# Mutating a minibinder against an RND transporter

The target was an RND transporter from Pseudomonadota, possibly a single domain of it.

Target sequence: MKAINTTLQAAILAAAFLAGAPAMADHDGHGQQAMSVVADTADGEIKKVDKPSGKLTIKHGELKNLGMGAMTMVFRVKDAAMLDKVKAGDKVRFTVENANGAMTVTAIEVAK

Starting binder sequence: SSEDEEDFIELVESLLRFLQRLYQLVRRFRRRPPTPAEIRRLKFQIQQLFQMIYELYEEYREIRRRRN

Backbone model:
Amino acid sequence: MKAINTTLQAAILAAAFLAGAPAMADHDGHGQQAMSVVADTADGEIKKVDKPSGKLTIKHGELKNLGMGAMTMVFRVKDAAMLDKVKAGDKVRFTVENANGAMTVTAIEVAK
Amino acid sequence: SSEDEEDFIELVESLLRFLQRLYQLVRRFRRRPPTPAEIRRLKFQIQQLFQMIYELYEEYREIRRRRN
Repeated sequence: MKAINTTLQAAILAAAFLAGAPAMADHDGHGQQAMSVVADTADGEIKKVDKPSGKLTIKHGELKNLGMGAMTMVFRVKDAAMLDKVKAGDKVRFTVENANGAMTVTAIEVAK
Repeated sequence: SSEDEEDFIELVESLLRFLQRLYQLVRRFRRRPPTPAEIRRLKFQIQQLFQMIYELYEEYREIRRRRN
């Protein structure tokens, strides 16, 4: 029996990921869902709206999917129109996407 | 203005708290190696650290631009 088959088959399956073959379903476990903290939602308070720069400073609660505790951070917005919906002092609920550390607000609404 | 300085200081304080948490996490790995999940979390948090530094630098530039 061929002990090389198991190791070789694992290598072939990994290469199939890269080749884009009808792939081993496990490349979805490379974690767009489980690992990818693509989106998270939190409550926060708007500290500053910087319309010229397209940025919001938000004092937010925990972002569990992103592994971040409560803190104050600067976020960029995906759509500049979002900046017109909020002002300093507003309590908000917002959605943020994270791609390799780049944090962008993709949805926001006043919580009251 | 003093409001700009207070906002900037608040961002610095958030960065320092994040660094302290990251340091405590790394210190735990001196006793045992991290699991794969812990490695992924560490990688993500380091990426977040760079983003926080970048935004802090941009805020500094904005404040300086308004003063100069």

Every structure and outcome below was predicted by computer, and none was measured in a laboratory.

## Design 1: F44M

With F44M, the binder's predicted engagement with the target was greatly enhanced. Phe44, on the binder's second helix, had rested against target Leu66 and Asn98. Methionine kept Leu66 but exchanged Asn98 for Val38. The binder also shifted, bringing its Gln47 against target Gly101 and its Gln51 against target Met103, with a hydrogen bond to that residue's backbone. A flexible hydrophobic chain may have allowed a better seating than the rigid ring. This design became the reference, the best so far and the basis for further mutations.

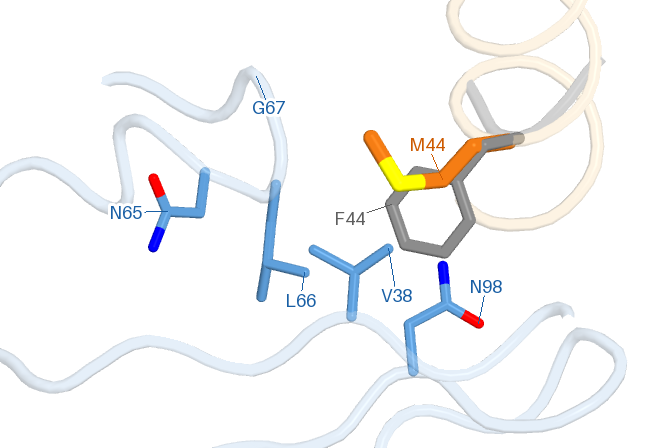
F44M, with the old side chain in gray overlaid on the new pose, the new one in orange, and target Val38, Asn65, Leu66, Gly67 and Asn98 in blue. Here and below, any dashes link polar atoms that lie close in one sampled model; the text counts only contacts that most of the models share.

## Design 2: Q48D/Y60F

Versus the reference, Q48D/Y60F was predicted to bind far worse. Binder Gln48 had hydrogen-bonded to the backbone of target Leu66 and lain against Met68 and Met103, while binder Tyr60, further along the second helix, had no consistent contact. The variant could not be placed reliably, so its contacts were unknown. Burying a charge between two methionines was a plausible cause, although neither mutation was tested alone. Both were dropped.

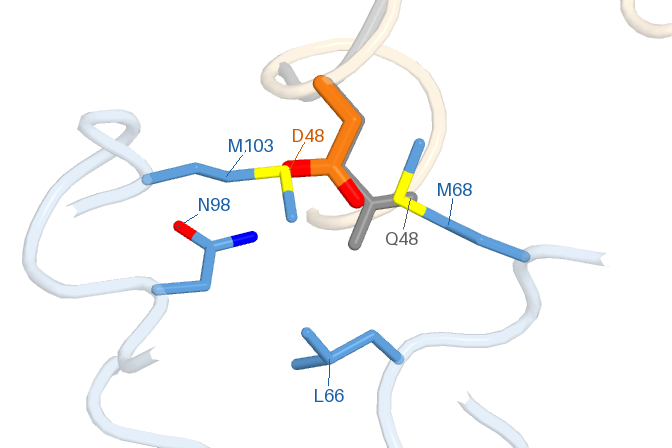
Q48D, overlaid on the earlier pose, beside target Leu66, Met68, Asn98 and Met103.

## Design 3: Q48I/M52Q

Under Q48I/M52Q, the modelled interface became stronger. Binder Ile48 gave up the hydrogen bond to target Leu66, kept Met68 and Met103, and added Asn98. One turn along, binder Gln52 retained methionine's contact with target Met73 and gained a hydrogen bond to the Val74 backbone.

As the pose adjusted, the first helix gained contacts: binder Glu10 formed a salt bridge with target Lys47, and binder Leu11 and Ser14 settled against target Thr57 and Thr72, respectively. Binder Gln47 and Gln51 lost the packing gained in design 1. Isoleucine plausibly suited the nonpolar methionines, and glutamine the strand's backbone, but their contributions could not be separated. Both entered the reference.

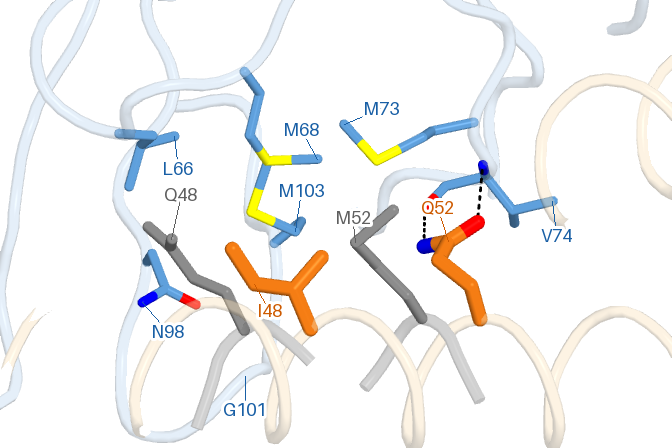
Q48I/M52Q with target Leu66, Met68, Met73, Val74, Asn98, Gly101 and Met103.

## Design 4: Q52Y

Q52Y undermined the predicted interaction. Tyrosine still touched target Met73 and added Met71, but it hydrogen-bonded to the backbone of Thr72 instead of Val74. The binder moved, and its Leu11 left target Thr57. The larger ring probably fitted only at the expense of the surrounding geometry, and the reference kept Gln52.

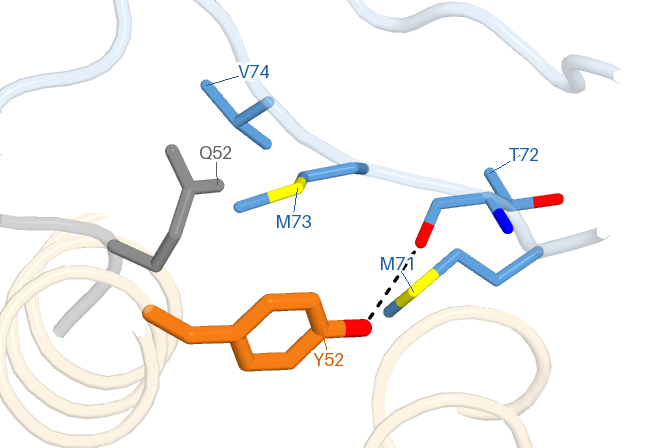
Q52Y beside target Met71, Thr72, Met73 and Val74.

## Design 5: E10W/I48V

For E10W/I48V, predicted affinity fell far below that of the reference. Binder Trp10 leaned on target Lys47 but lost glutamate's salt bridge to it, along with the hydrogen bond and packing at Thr72. Binder Val48, one carbon smaller than isoleucine, kept target Met68 and Met103 and traded Asn98 for Gly101. The lost polar contacts offered a likely explanation, though the smaller side chain could also have mattered. The pair was discarded.

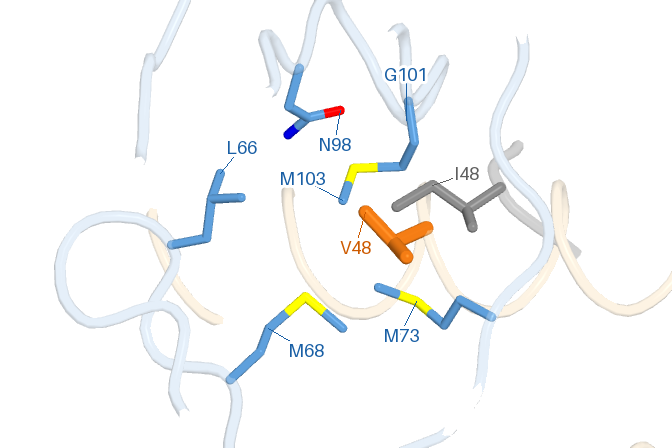
I48V among target Leu66, Met68, Met73, Asn98, Gly101 and Met103.

## Design 6: K43R

Against the reference, K43R roughly tied on predicted affinity. Lys43, on the binder's second helix, had no lasting partner, and arginine only grazed target Met24. Exchanging positive side chains at the periphery apparently mattered little, and lysine stayed.

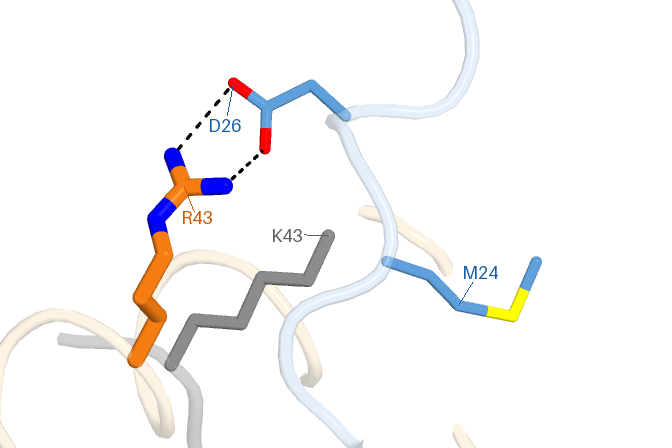
K43R near target Met24 and Asp26.

## Design 7: L11E

When the binder took on L11E, its expected engagement with the target was impaired. Leu11, on the first helix, had covered target Thr57, Thr72, Met73 and Val74, whereas glutamate kept only Thr57. A carboxylate was presumably a poor substitute for leucine's nonpolar surface against these uncharged strand residues. The altered pose brought binder Phe50 onto target Ala19 without making up the loss, and the mutation was rejected.

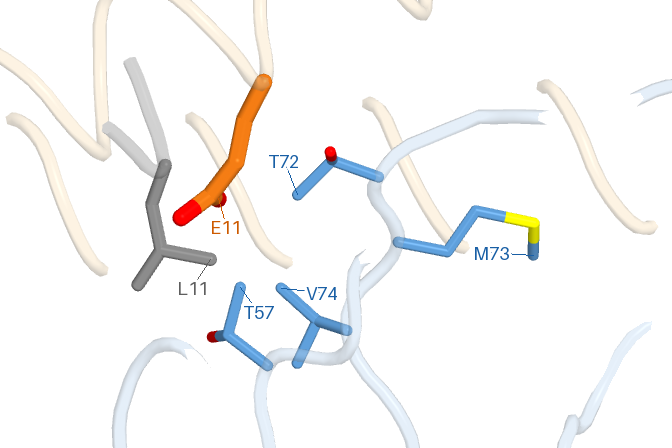
L11E with target Thr57, Thr72, Met73 and Val74.

## Design 8: Q52N

Q52N was computed to bind worse than the reference. Asparagine preserved the amide and the contact with target Met73 but, one methylene shorter, lost the hydrogen bond to the Val74 backbone. The pose changed, and binder Leu11 again parted from target Thr57. Together with the tyrosine result, this suggested that the position needed a particular reach as well as a polar group. Gln52 remained.

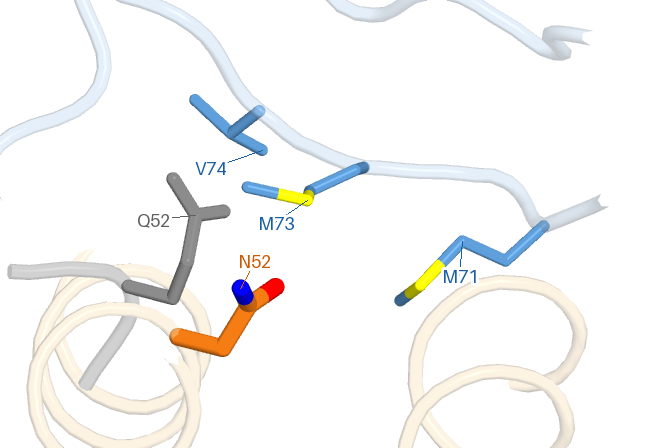
Q52N beside target Met71, Met73 and Val74.

## Design 9: Q45H

Under Q45H, the predicted interface grew stronger. Gln45, on the binder's second helix, had hydrogen-bonded to the backbones of target Leu66 and Gly67. Histidine kept the Leu66 bond and added packing against Met68. In the resulting pose, binder Ile48 reached target Gly101, while binder Met44 left target Val38. A ring able both to hydrogen-bond and to cover methionine seemed worth more than the second backbone bond. This design became the reference.

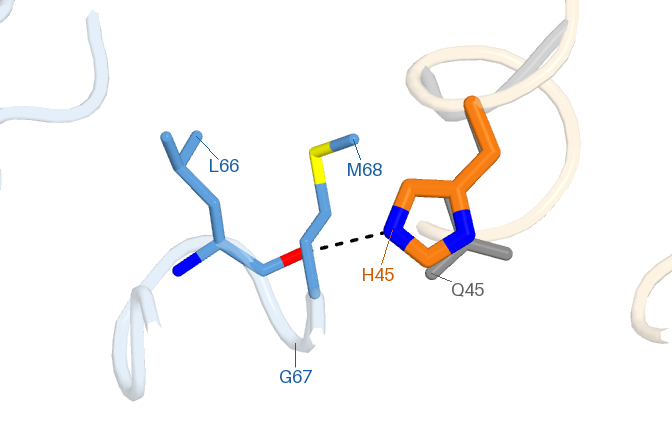
Q45H, with the old binder overlaid on the new pose, beside target Leu66, Gly67 and Met68.

## Design 10: R66E

R66E left the computed interaction essentially undisturbed. Arg66, near the end of the binder's second helix, had sat close to the similarly charged target Lys48. Glutamate removed that pairing but formed no stable contact of its own. Any repulsion there was probably weak, and the reference was unchanged.

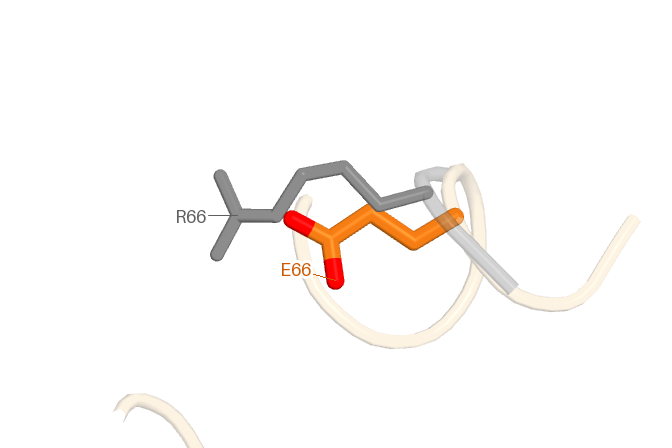
R66E, with the old binder overlaid on the new pose and no target residue near enough to draw.

## Design 11: E58W/R66Y

For E58W/R66Y, modelled affinity fell relative to the reference. Binder Glu58, on the second helix, had brushed target Lys55, and tryptophan only skimmed Ser53 and Lys55. Binder Tyr66 removed the like-charge pairing with target Lys48 but found no partner. The pose shifted, yet these marginal contacts did not clearly explain the loss. Neither mutation was kept.

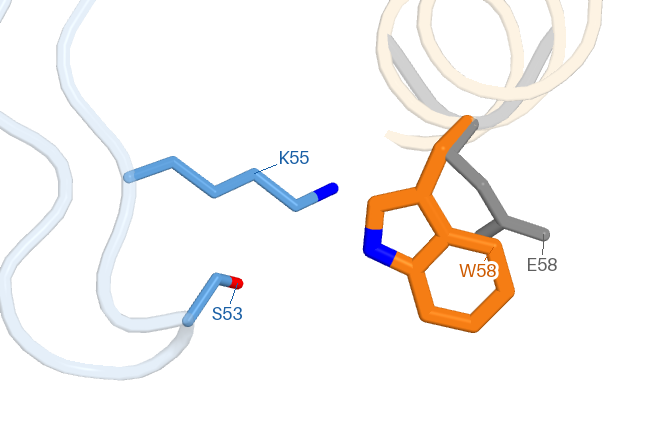
E58W, with the old binder overlaid on the new pose, near target Ser53 and Lys55.

## Design 12: D7I

Against the reference, D7I won on predicted affinity. Asp7, on the binder's first helix, had made glancing contact with target Lys47. Isoleucine lightly touched Lys47, Lys48 and Thr57 as the binder repositioned. Such faint contacts did not account for the gain, although isoleucine's nonpolar surface or better tolerance of a helix might have helped. D7I joined the reference.

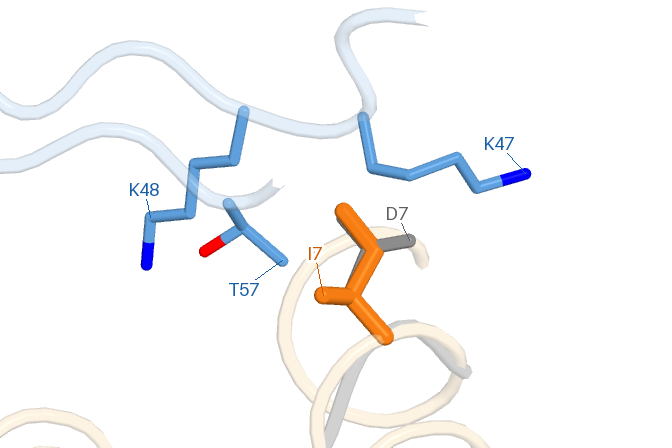
D7I, with the old binder overlaid on the new pose, near target Lys47, Lys48 and Thr57.

## Design 13: K43R/Q51G

With K43R/Q51G, predicted engagement was largely preserved. Binder Arg43 just reached target Gln33, where lysine had lacked a partner. Removing the side chain of binder Gln51 reduced its packing against target Gly101 to a light touch, while a change of pose put binder Ile53 against target Ala15. The glutamine seemed dispensable, unless the other changes compensated. The pair was not carried forward.

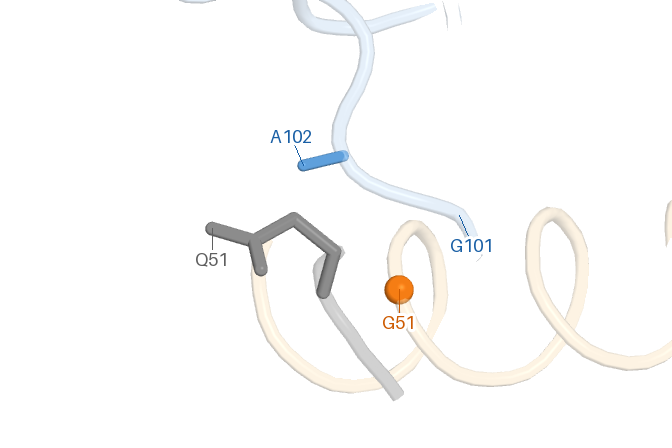
Q51G beside target Gly101 and Ala102.

## Design 14: K43R

K43R alone, now in a binder carrying His45 and Ile7, was predicted to bind about as well as the reference. The pose moved, but neither lysine nor arginine held a contact with the target. This agreed with design 6, and Lys43 stayed.

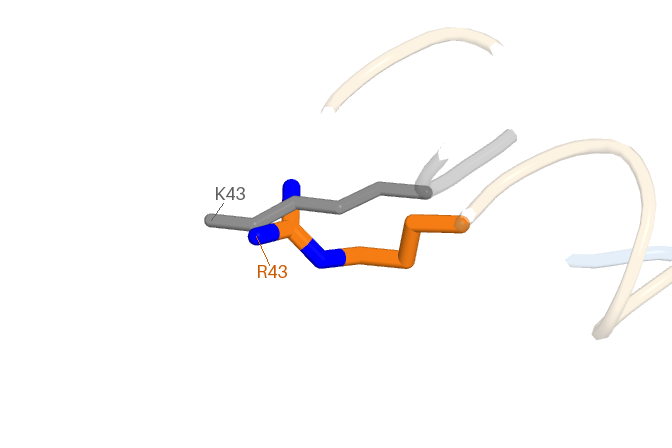
K43R, with no target residue close enough to show.

## Design 15: S14D

Under S14D, the modelled interface became neither clearly stronger nor weaker. On the binder's first helix, aspartate kept serine's contact with target Met71 and its hydrogen bond to the Thr72 backbone. Packing against Thr72 disappeared in the shifted pose, as did the salt bridge from binder Glu10 to target Lys47, suggesting that this bridge was not essential by itself. The reference kept Ser14.

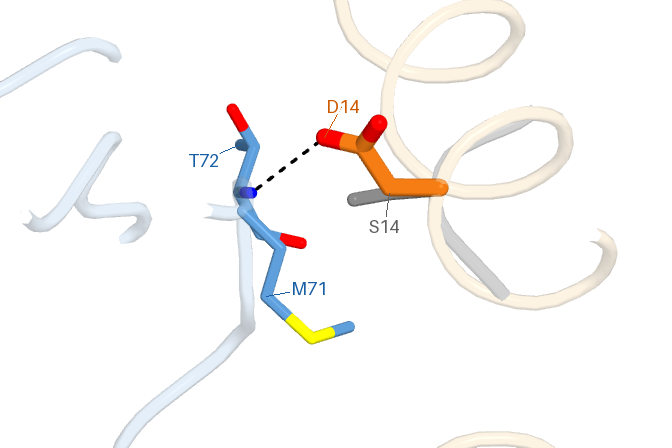
S14D, with the old binder overlaid on the new pose, beside target Met71 and Thr72.

## Design 16: Y57R

Y57R left the predicted interaction much as it was. Neither side chain at this position on the binder's second helix made a persistent target contact, which probably explained why so different a residue was tolerated. The mutation was not adopted.

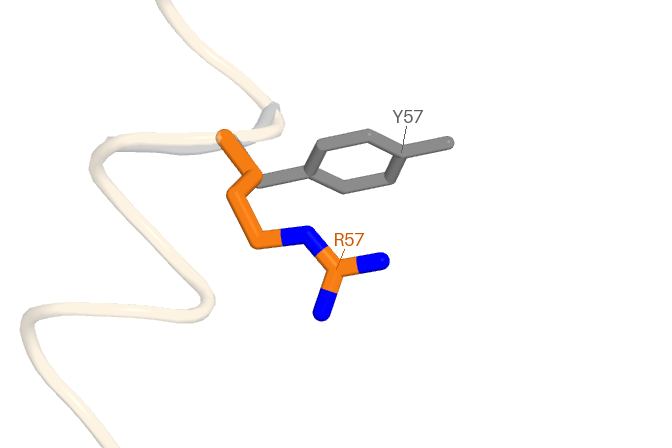
Y57R, with the old binder overlaid on the new pose and no target residue within drawing range.

## The final design: D7I/F44M/Q45H/Q48I/M52Q

Design 12 was the best overall. Its interface was modelled with confidence, and it was predicted to bind far better than the starting binder.

Final binder sequence: SSEDEEIFIELVESLLRFLQRLYQLVRRFRRRPPTPAEIRRLKMHIQILFQQIYELYEEYREIRRRRN

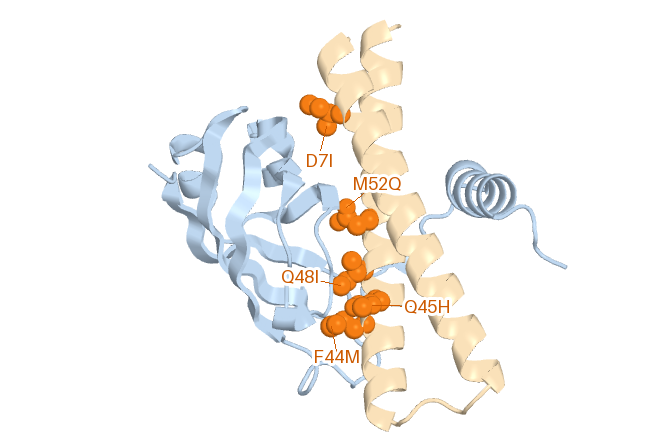
The final complex, with the target in pale blue, the binder in pale orange and the side chains changed from the start as orange spheres.

## What the predictions favored

The predictions favored nonpolar packing combined with hydrogen bonds to the target's backbone. Along the target strand from Met71 to Val74, this meant a hydrophobic Leu11 on the binder, a small hydrogen-bonding residue at 14, and Gln52 with the reach to meet the Val74 backbone. Around target Leu66, Met68 and Met103, it meant a flexible Met44, a His45 that both packed and hydrogen-bonded, and a nonpolar Ile48, whose benefit was seen only alongside Gln52. Binder Phe18 added packing against target Met68 and Met71, and isoleucine was preferred to aspartate at binder position 7.

Acidic binder residues met the target's positive charges: Asp4 and Glu59 paired with target Lys48, Glu10 with target Lys47, and Glu55 with target Lys55 and Arg76. None of these was mutated alone.

The binder changes to avoid, by these predictions, were glutamate at 11, asparagine or tyrosine at 52, E58W/R66Y and, above all, Q48D/Y60F and E10W/I48V. The single mutations tried at outlying binder positions 43, 57 and 66 offered no predicted gain.